Student: How does a small helical binder hold a surface that mixes oily side chains with charged ones?

Tutor: It has to cover the nonpolar patches while leaving nearby charges with partners or water. That is the problem posed by this ECF-type RNA polymerase sigma factor from an unclassified Pedobacter. Every structure and binding outcome here comes from computation rather than measurement.

Student: The target sequence is: MEKTYWNSFVNGDQKAFEMLYNIHFDALVGYAGKFSSDVPFIEEAVQDLFVKLWQNRANLKRPESLKYYLFKALRNTIYNKLKSSALEVYVGDEADMIAFDLSADLADAEGPHEDWNVLSHKFMGNLTDRQKEAVYLFYVEEMSYKEIADLLQIKVGGTYKLIYRAMAGIREQARDFESQAGNVHLVPKG

The starting binder is: MKSREEILEEAIEELGKRAEERFKEAAKKFGKPFTEEDEIAHNILYDFAKAYLEYRREKRKEKKEE

Here is the predicted structure of the unmutated complex.
């Protein structure tokens, strides 16, 4: 179905373009919201992405994964906008990464009853920003190891190591929580 | 015929199974075992992802009604 919308979109079908926008908007805004709490900035970045997609439609080869293509383009846009507010900065090692906040959301996510926010605070606070982004892309957005590696500009084996090390950090926090609580089991039965 | 909302709910419910399969495939490829302790962390990440995706879907519904 998305492949059908792509073919119509490149031929100038505005309804197909609107369908592609509607399919991907929530995920793109959710992802961008992990980098920044500035709602107008995030919405502008996502809108700019789709304006460029429309303007370049005739020259764009169909990507194997449109979601991955859009995420990569959005990430580049966010980095350029947030880094350009200081000086021209060339991407280097981890020291140049923008913080990625698993607990962040554009809406009213600060409520104590939001399960995902509580889980991220309890178990994921010791993860690096790169680890947080990798597990988000893998679990929430279901990107492949290759797609995450290319997006983060690391090797495929490096993506596996990031997620594996993130899991080790979460296990450590789970042991600490269980030791302090003395009665809660987070292990599935079976 | 299933609604779009029903299809999304089913996809979220199956998220953990898909993520576990993808992780086990990579573990086999890179020669690392998937242990019982890895299962603990996987379940926490799955619970996080499921809860977040359900929240994100509910917020979209509220925005559309405004």
């Amino acid at each position: 179905m998305e492949k059908t919308y792509w073919n119509s979109f490149v031929n100038g079908d505005q309804k197909a373009f609107e369908m592609l926008y509607n399919i991907h908007f929530d995920a793109l805004v959710g992802y961008a919201g992990k980098f920044s709490s500035d709602v107008p900035f995030i919405e502008e970045a996502v809108q700019d992405l789709f304006v460029k997609l429309w303007q370049n439609r005739a020259n764009l080869k169909r990507p194997e994964s449109l979601k991955y293509y859009l995420f990569k383009a959005l990430r580049n846009t966010i980095y350029n906008k947030l880094k350009s507010s200081a000086l021209e900065v060339y991407v280097g090692d981890e020291a140049d990464m923008i913080a990625f906040d698993l607990s962040a959301d554009l809406a009213d996510a600060e409520g104590p009853h939001e399960d995902w926010n509580v889980l991220s605070h309890k178990f994921m606070g010791n993860l690096t920003d790169r680890q947080k982004e990798a597990v988000y892309l893998f679990y929430v957005e279901e990107m492949s190891y290759k797609e995450i590696a290319d997006l983060l500009q690391i090797k495929v084996g490096g993506t596996y190591k990031l997620i594996y090390r993130a899991m080790a950090g979460i296990r450590e926090q789970a042991r600490d929580f269980e030791s302090q609580a003395g009665n809660v089991h987070l292990v599935p039965k079976g | 015929m299933k609604s779009r909302e029903e299809i999304l709910e089913e996809a979220i419910e199956e998220l953990g199974k898909r993520a576990e399969e993808r992780f086990k495939e990579a573990a086999k490829k890179f020669g690392k075992p998937f242990t019982e302790e890895d299962e603990i962390a996987h379940n926490i990440l799955y619970d996080f992802a499921k809860a977040y995706l359900e929240y994100r879907r509910e917020k979209r519904k509220e925005k559309k009604e405004e």

Suppose the first step puts F23L in the binder's first helix. Would it become a poorer binder?

Tutor: No, a better one, by prediction. The phenylalanine touches target F138, Y160, I163 and M167, while leucine keeps only F138 and M167. The smaller side chain may fit more comfortably, though the lost contacts alone don't explain a gain. F23L becomes the current lead.

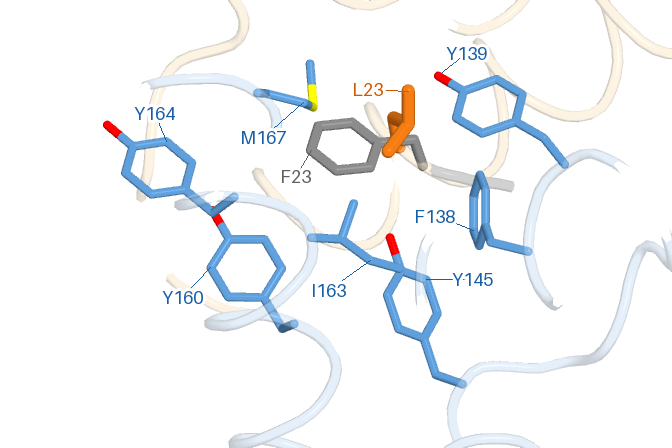
Binder replacement F23L near target F138, Y160, I163 and M167, with the old side chain gray, the new one orange and target residues blue. Only one of the repeated predictions is pictured each time, with dashes for its possible hydrogen bonds; the description keeps to bonds found in a majority of the models.

Student: Does F34V, in the binder's loop, improve affinity?

Tutor: No, predicted affinity drops sharply. F34 only grazes target M167, valine makes no lasting contact, and binder L23 loses target F138. So large an effect suggests that the ring supports the binder's own shape.

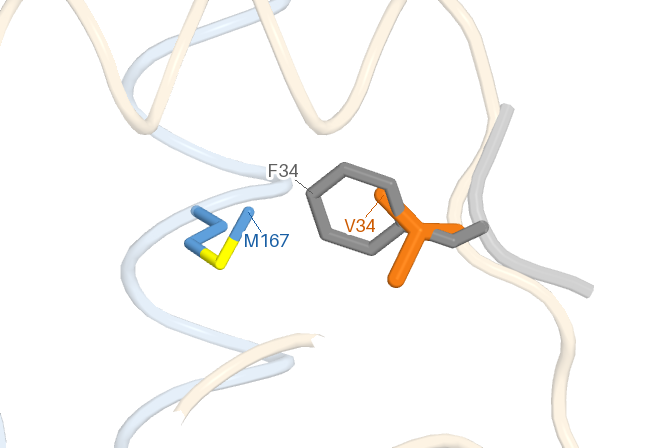
Binder replacement F34V beside target M167.

Student: What's R22Q, in the first helix, likely to do to binding?

Tutor: Likely diminish it. Arginine hydrogen-bonds to the backbone of target F138 and M143. Glutamine still rests against F138 but makes neither bond, probably because it is too short.

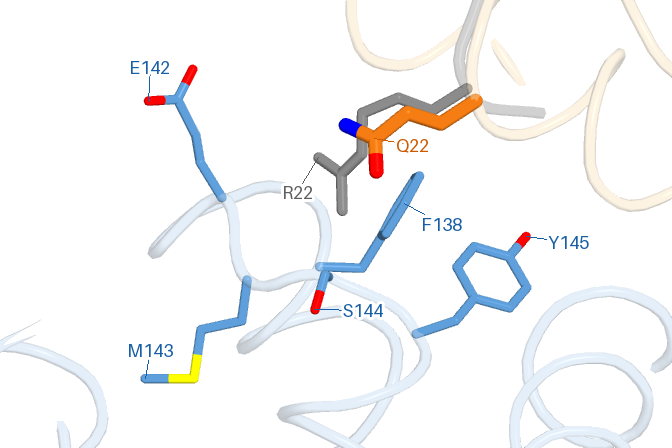
Binder replacement R22Q near target F138, E142, M143 and Y145.

Student: With L15A and F30M in that helix, does the variant bind more tightly than the current lead?

Tutor: No, predicted binding is essentially unchanged. Alanine retains little of leucine's contact with target E142. Methionine keeps target Y160 and trades G157 for Y164, so a flexible nonpolar chain appears able to stand in for the ring. Neither replacement is kept.

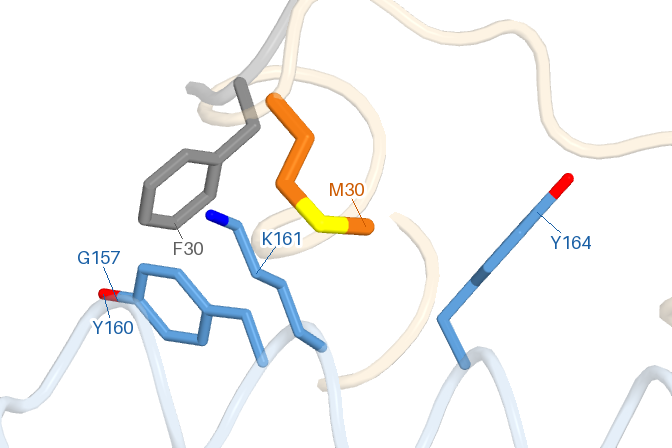
Binder replacement F30M near target G157, Y160 and Y164.

Student: Suppose the second helix carried L45A and Y46A. Would binding be poorer?

Tutor: No, it is predicted to be better. L45 touches target M124, Y139 and I170, whereas A45 keeps just Y139. Y46 only brushes Y139, but A46 sits against it. Small side chains may let the helix settle around that tyrosine, although neither replacement can take the credit alone. Both join F23L in the current lead.

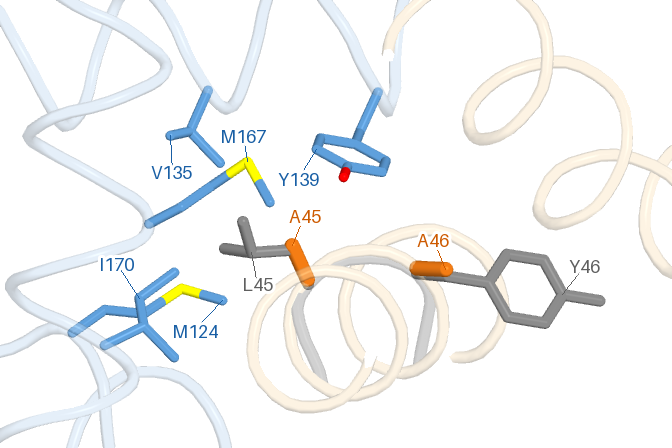
Binder replacements L45A and Y46A near target M124, Y139 and I170.

Student: Does Y52E, further along that helix, improve affinity?

Tutor: No, predicted affinity is steady. Tyrosine touches target K34, W116, Y136 and V140 and hydrogen-bonds to D105. Glutamate gives up W116 and D105 but forms a salt bridge with K34, which may compensate. The current lead keeps Y52.

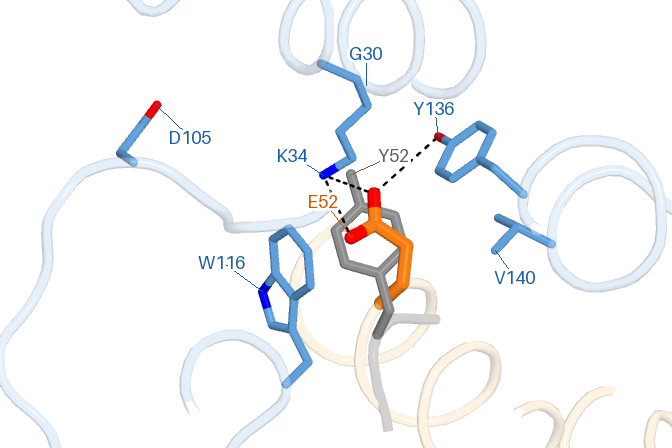
Binder replacement Y52E near target K34, D105, W116, Y136 and V140.

Student: What are L15M and A45R together likely to do?

Tutor: Likely diminish binding greatly. Binder L15 and A45 both touch target Y139 in the current lead, and the variant cannot be placed reliably on the target. I suspect the arginine, a long charged group in largely nonpolar surroundings, but the methionine's share is unknown.

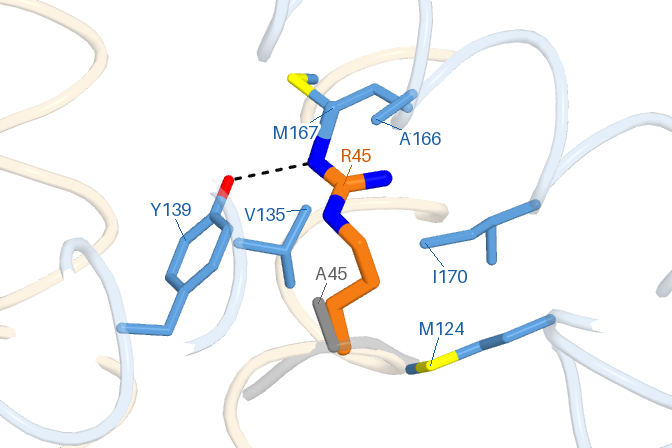
Binder replacement A45R near target M124, V135, Y139 and I170.

Student: Does a variant with K50R, in the second helix, bind more tightly?

Tutor: No, computed binding is essentially unchanged. Neither side chain holds a contact with the target, and the charge is the same. The current lead stays.

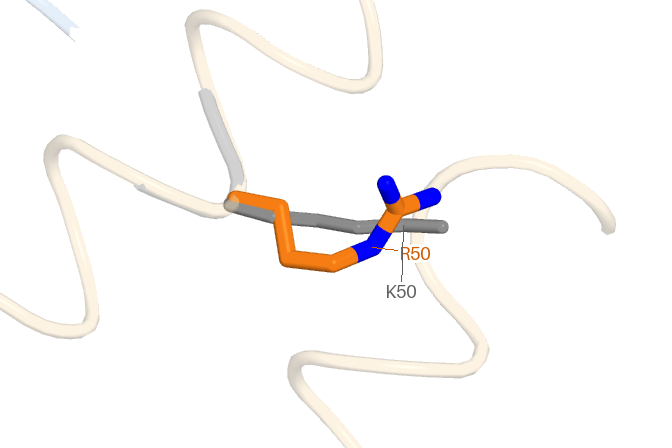
Binder replacement K50R, with no target residue close enough to be drawn.

Student: Suppose K63R were present near the binder's C-terminus. Would it bind more poorly?

Tutor: No, about as well as before in the prediction. Lysine has no regular partner, while arginine forms a salt bridge with target D26. An exposed ion pair competes with water, which may be why it adds nothing evident. It is not adopted.

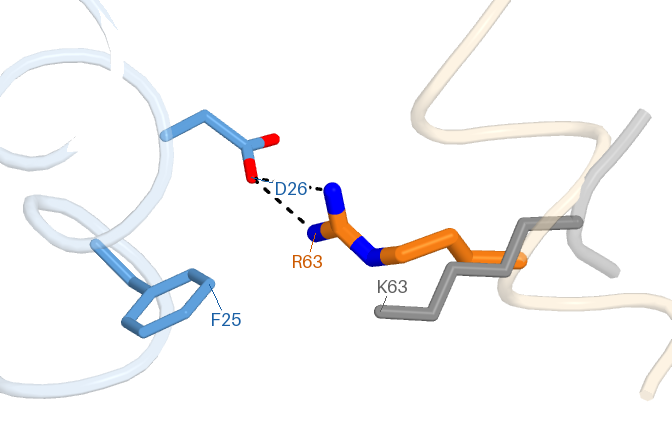
Binder replacement K63R near target F25 and D26.

Student: Does R56I, in the second helix, improve affinity?

Tutor: No, modelled affinity holds steady. Arginine lies against target D26 and A27 and forms a salt bridge with E141, and isoleucine loses all of this. Those contacts seem dispensable, but the current lead retains R56.

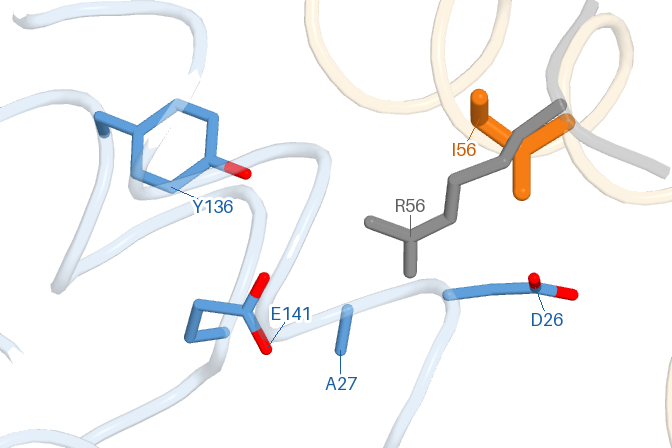
Binder replacement R56I near target D26, A27 and E141.

Student: What's D47E with K50R, both in that helix, likely to do?

Tutor: Likely nothing. The longer glutamate turns a glancing contact with target L119 into a steady one, but an acid has little to offer a leucine. Binder R50 again finds no partner, and neither is kept.

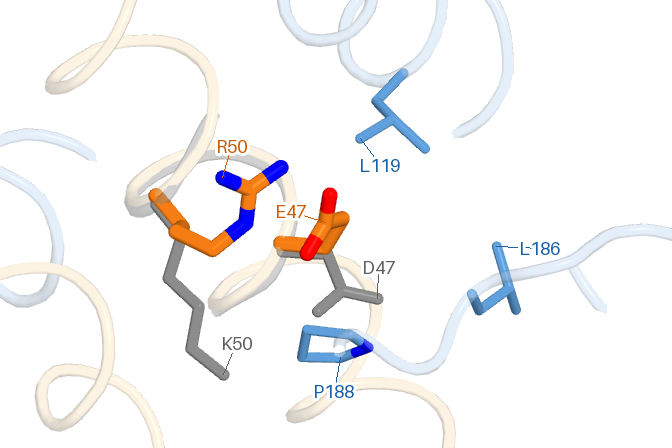
Binder replacements D47E and K50R near target L119, L186 and P188.

Student: Does the F30L and K63R variant bind more tightly than the current lead?

Tutor: No, predicted binding is much the same. Leucine keeps target Y160 and exchanges G157 for K161 and Y164, while binder R63 pairs with target D26 again. Like methionine, leucine seems an adequate cover for Y160. The current lead is unchanged.

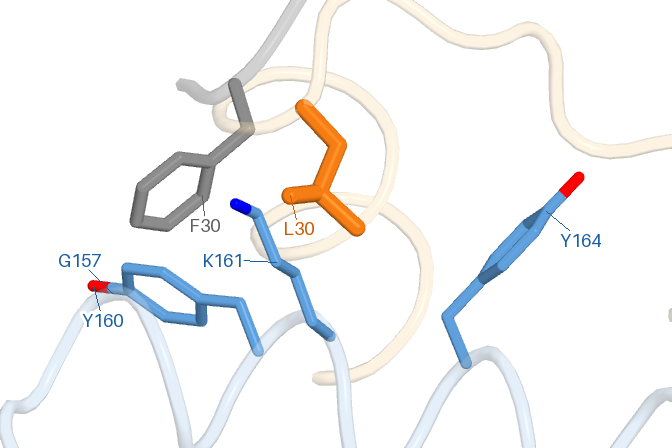
Binder replacement F30L near target G157, Y160, K161 and Y164.

Student: Suppose A49Y and Y55M were in the second helix. Would this be a poorer binder?

Tutor: Yes, a poorer one, as modelled. Y49 adds target V135 and Y136 to alanine's contacts with Y139 and V140. M55 loses all that tyrosine had: hydrogen bonds to target D105 and the D108 backbone, and contact with E114 and W116. Binder L15 and A46 also lose target Y139. Crowding at 49, the lost bonds at 55, or both could be responsible.

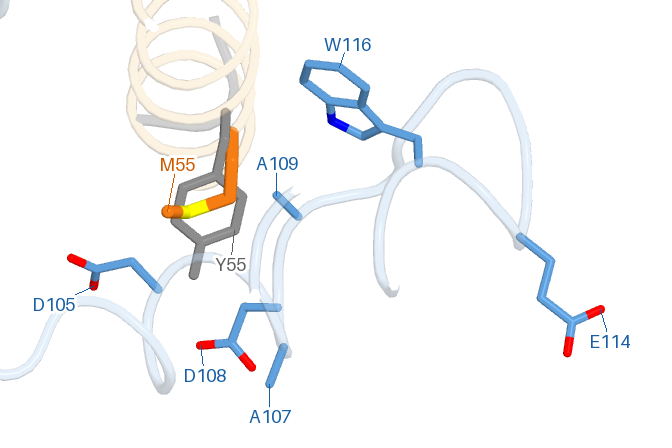
Binder replacement Y55M near target D105, D108, E114 and W116.

Student: Do D38S and R56E, also in that helix, improve affinity?

Tutor: No, predicted affinity falls steeply, and no dependable binding arrangement emerges. Serine cannot make D38's salt bridge to target R171, and E56 would bring negative charge toward target D26 and E141. Since isoleucine is tolerated at 56, losing that arginine is unlikely to be the whole cause. Repulsion and the missing D38 bridge both remain plausible.

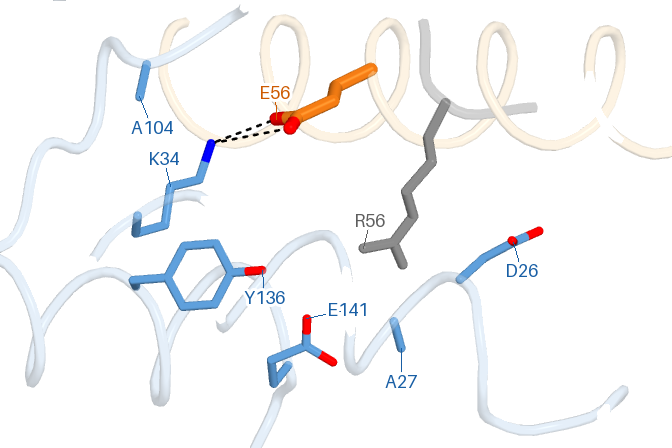
Binder replacement R56E near target D26, A27 and E141.

Student: What's K29R, in the first helix, likely to do?

Tutor: Likely nothing. Neither residue engages the target consistently. Binder L15 picks up target E142 without evident benefit, and the current lead stands.

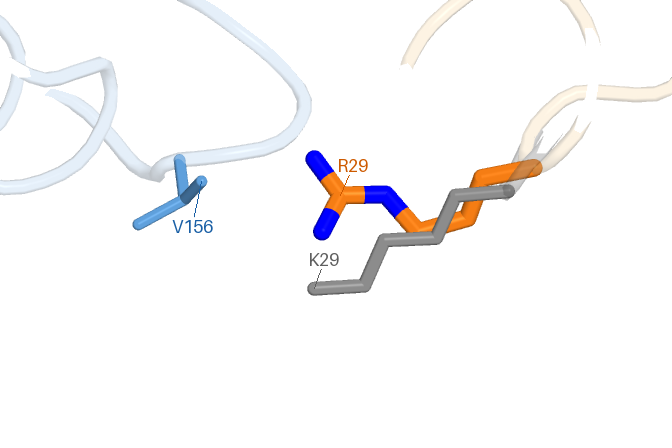
Binder replacement K29R near target V156.

Student: Does F30L paired with K50R bind more tightly?

Tutor: No, binding is expected to be essentially unchanged. Leucine again leaves target G157 and touches Y160, K161 and Y164, and binder R50 stays clear of the target. This agrees with the earlier steps at both positions, and neither is carried forward.

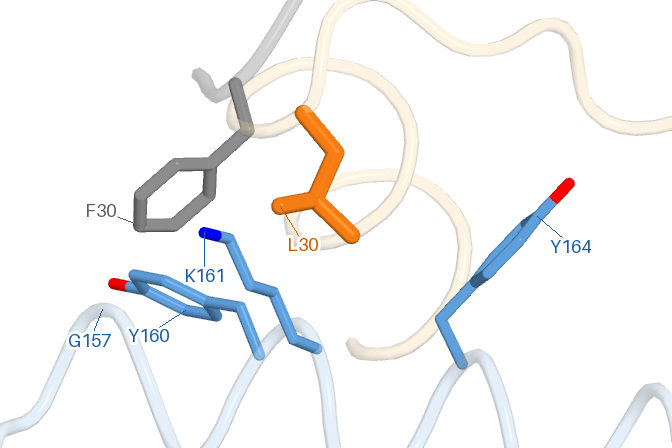
Binder replacement F30L beside target G157, Y160, K161 and Y164.

Student: Suppose P33L were in the binder's loop. Would binding be poorer?

Tutor: Yes, far poorer by prediction. Proline has no stable target contact, yet the leucine variant has no trustworthy placement on the target. Proline restricts the backbone, so it may shape the turn that positions the helices.

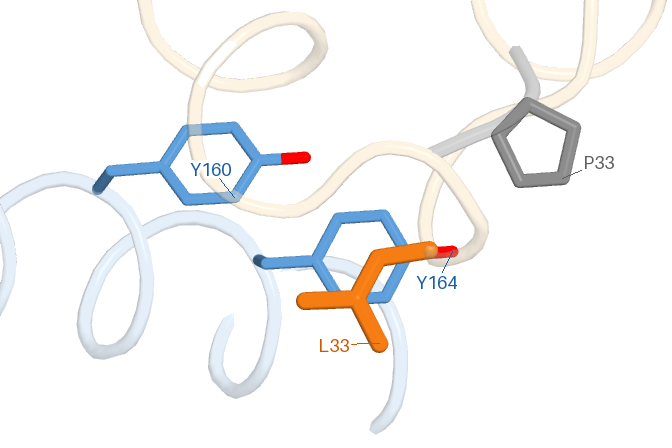
Binder replacement P33L near target Y160 and Y164, with the variant laid onto the earlier design's pose.

Student: Which design comes out best overall?

Tutor: The one carrying F23L, L45A and Y46A, which has a confidently modelled interface and is predicted to bind better than the starting design.

Its sequence is: MKSREEILEEAIEELGKRAEERLKEAAKKFGKPFTEEDEIAHNIAADFAKAYLEYRREKRKEKKEE

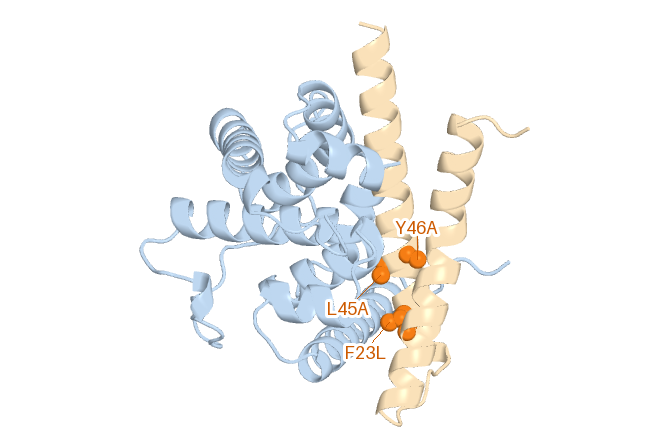
The final complex, with the target pale blue, the binder pale orange and the side chains that differ from the start as orange spheres.

Student: So what does this target want from a binder?

Tutor: The predictions favor a close nonpolar fit with modest side chains around target F138 and Y139: leucine at binder 23, alanines together at 45 and 46, and probably alanine at 49. Binder A41, I44 and F48 cover the nonpolar stretch that includes target W116, L119, F123, M167 and I170, though no step tests them. Binder position 30 accepts phenylalanine, leucine or methionine against target Y160.

Among polar contacts, they favor arginine at binder 22 to reach the target backbone. Binder D38 opposite target R171 and binder Y55 beside target D105 look worth keeping, although each is only replaced as part of a pair. Binder positions 29, 50 and 63 take lysine or arginine alike, 52 tolerates glutamate and 56 isoleucine.

The predictions argue against disturbing binder P33 or F34, however little they touch the target. With less certainty, they also warn against a bulky charged residue at binder 45 or an acid at 56.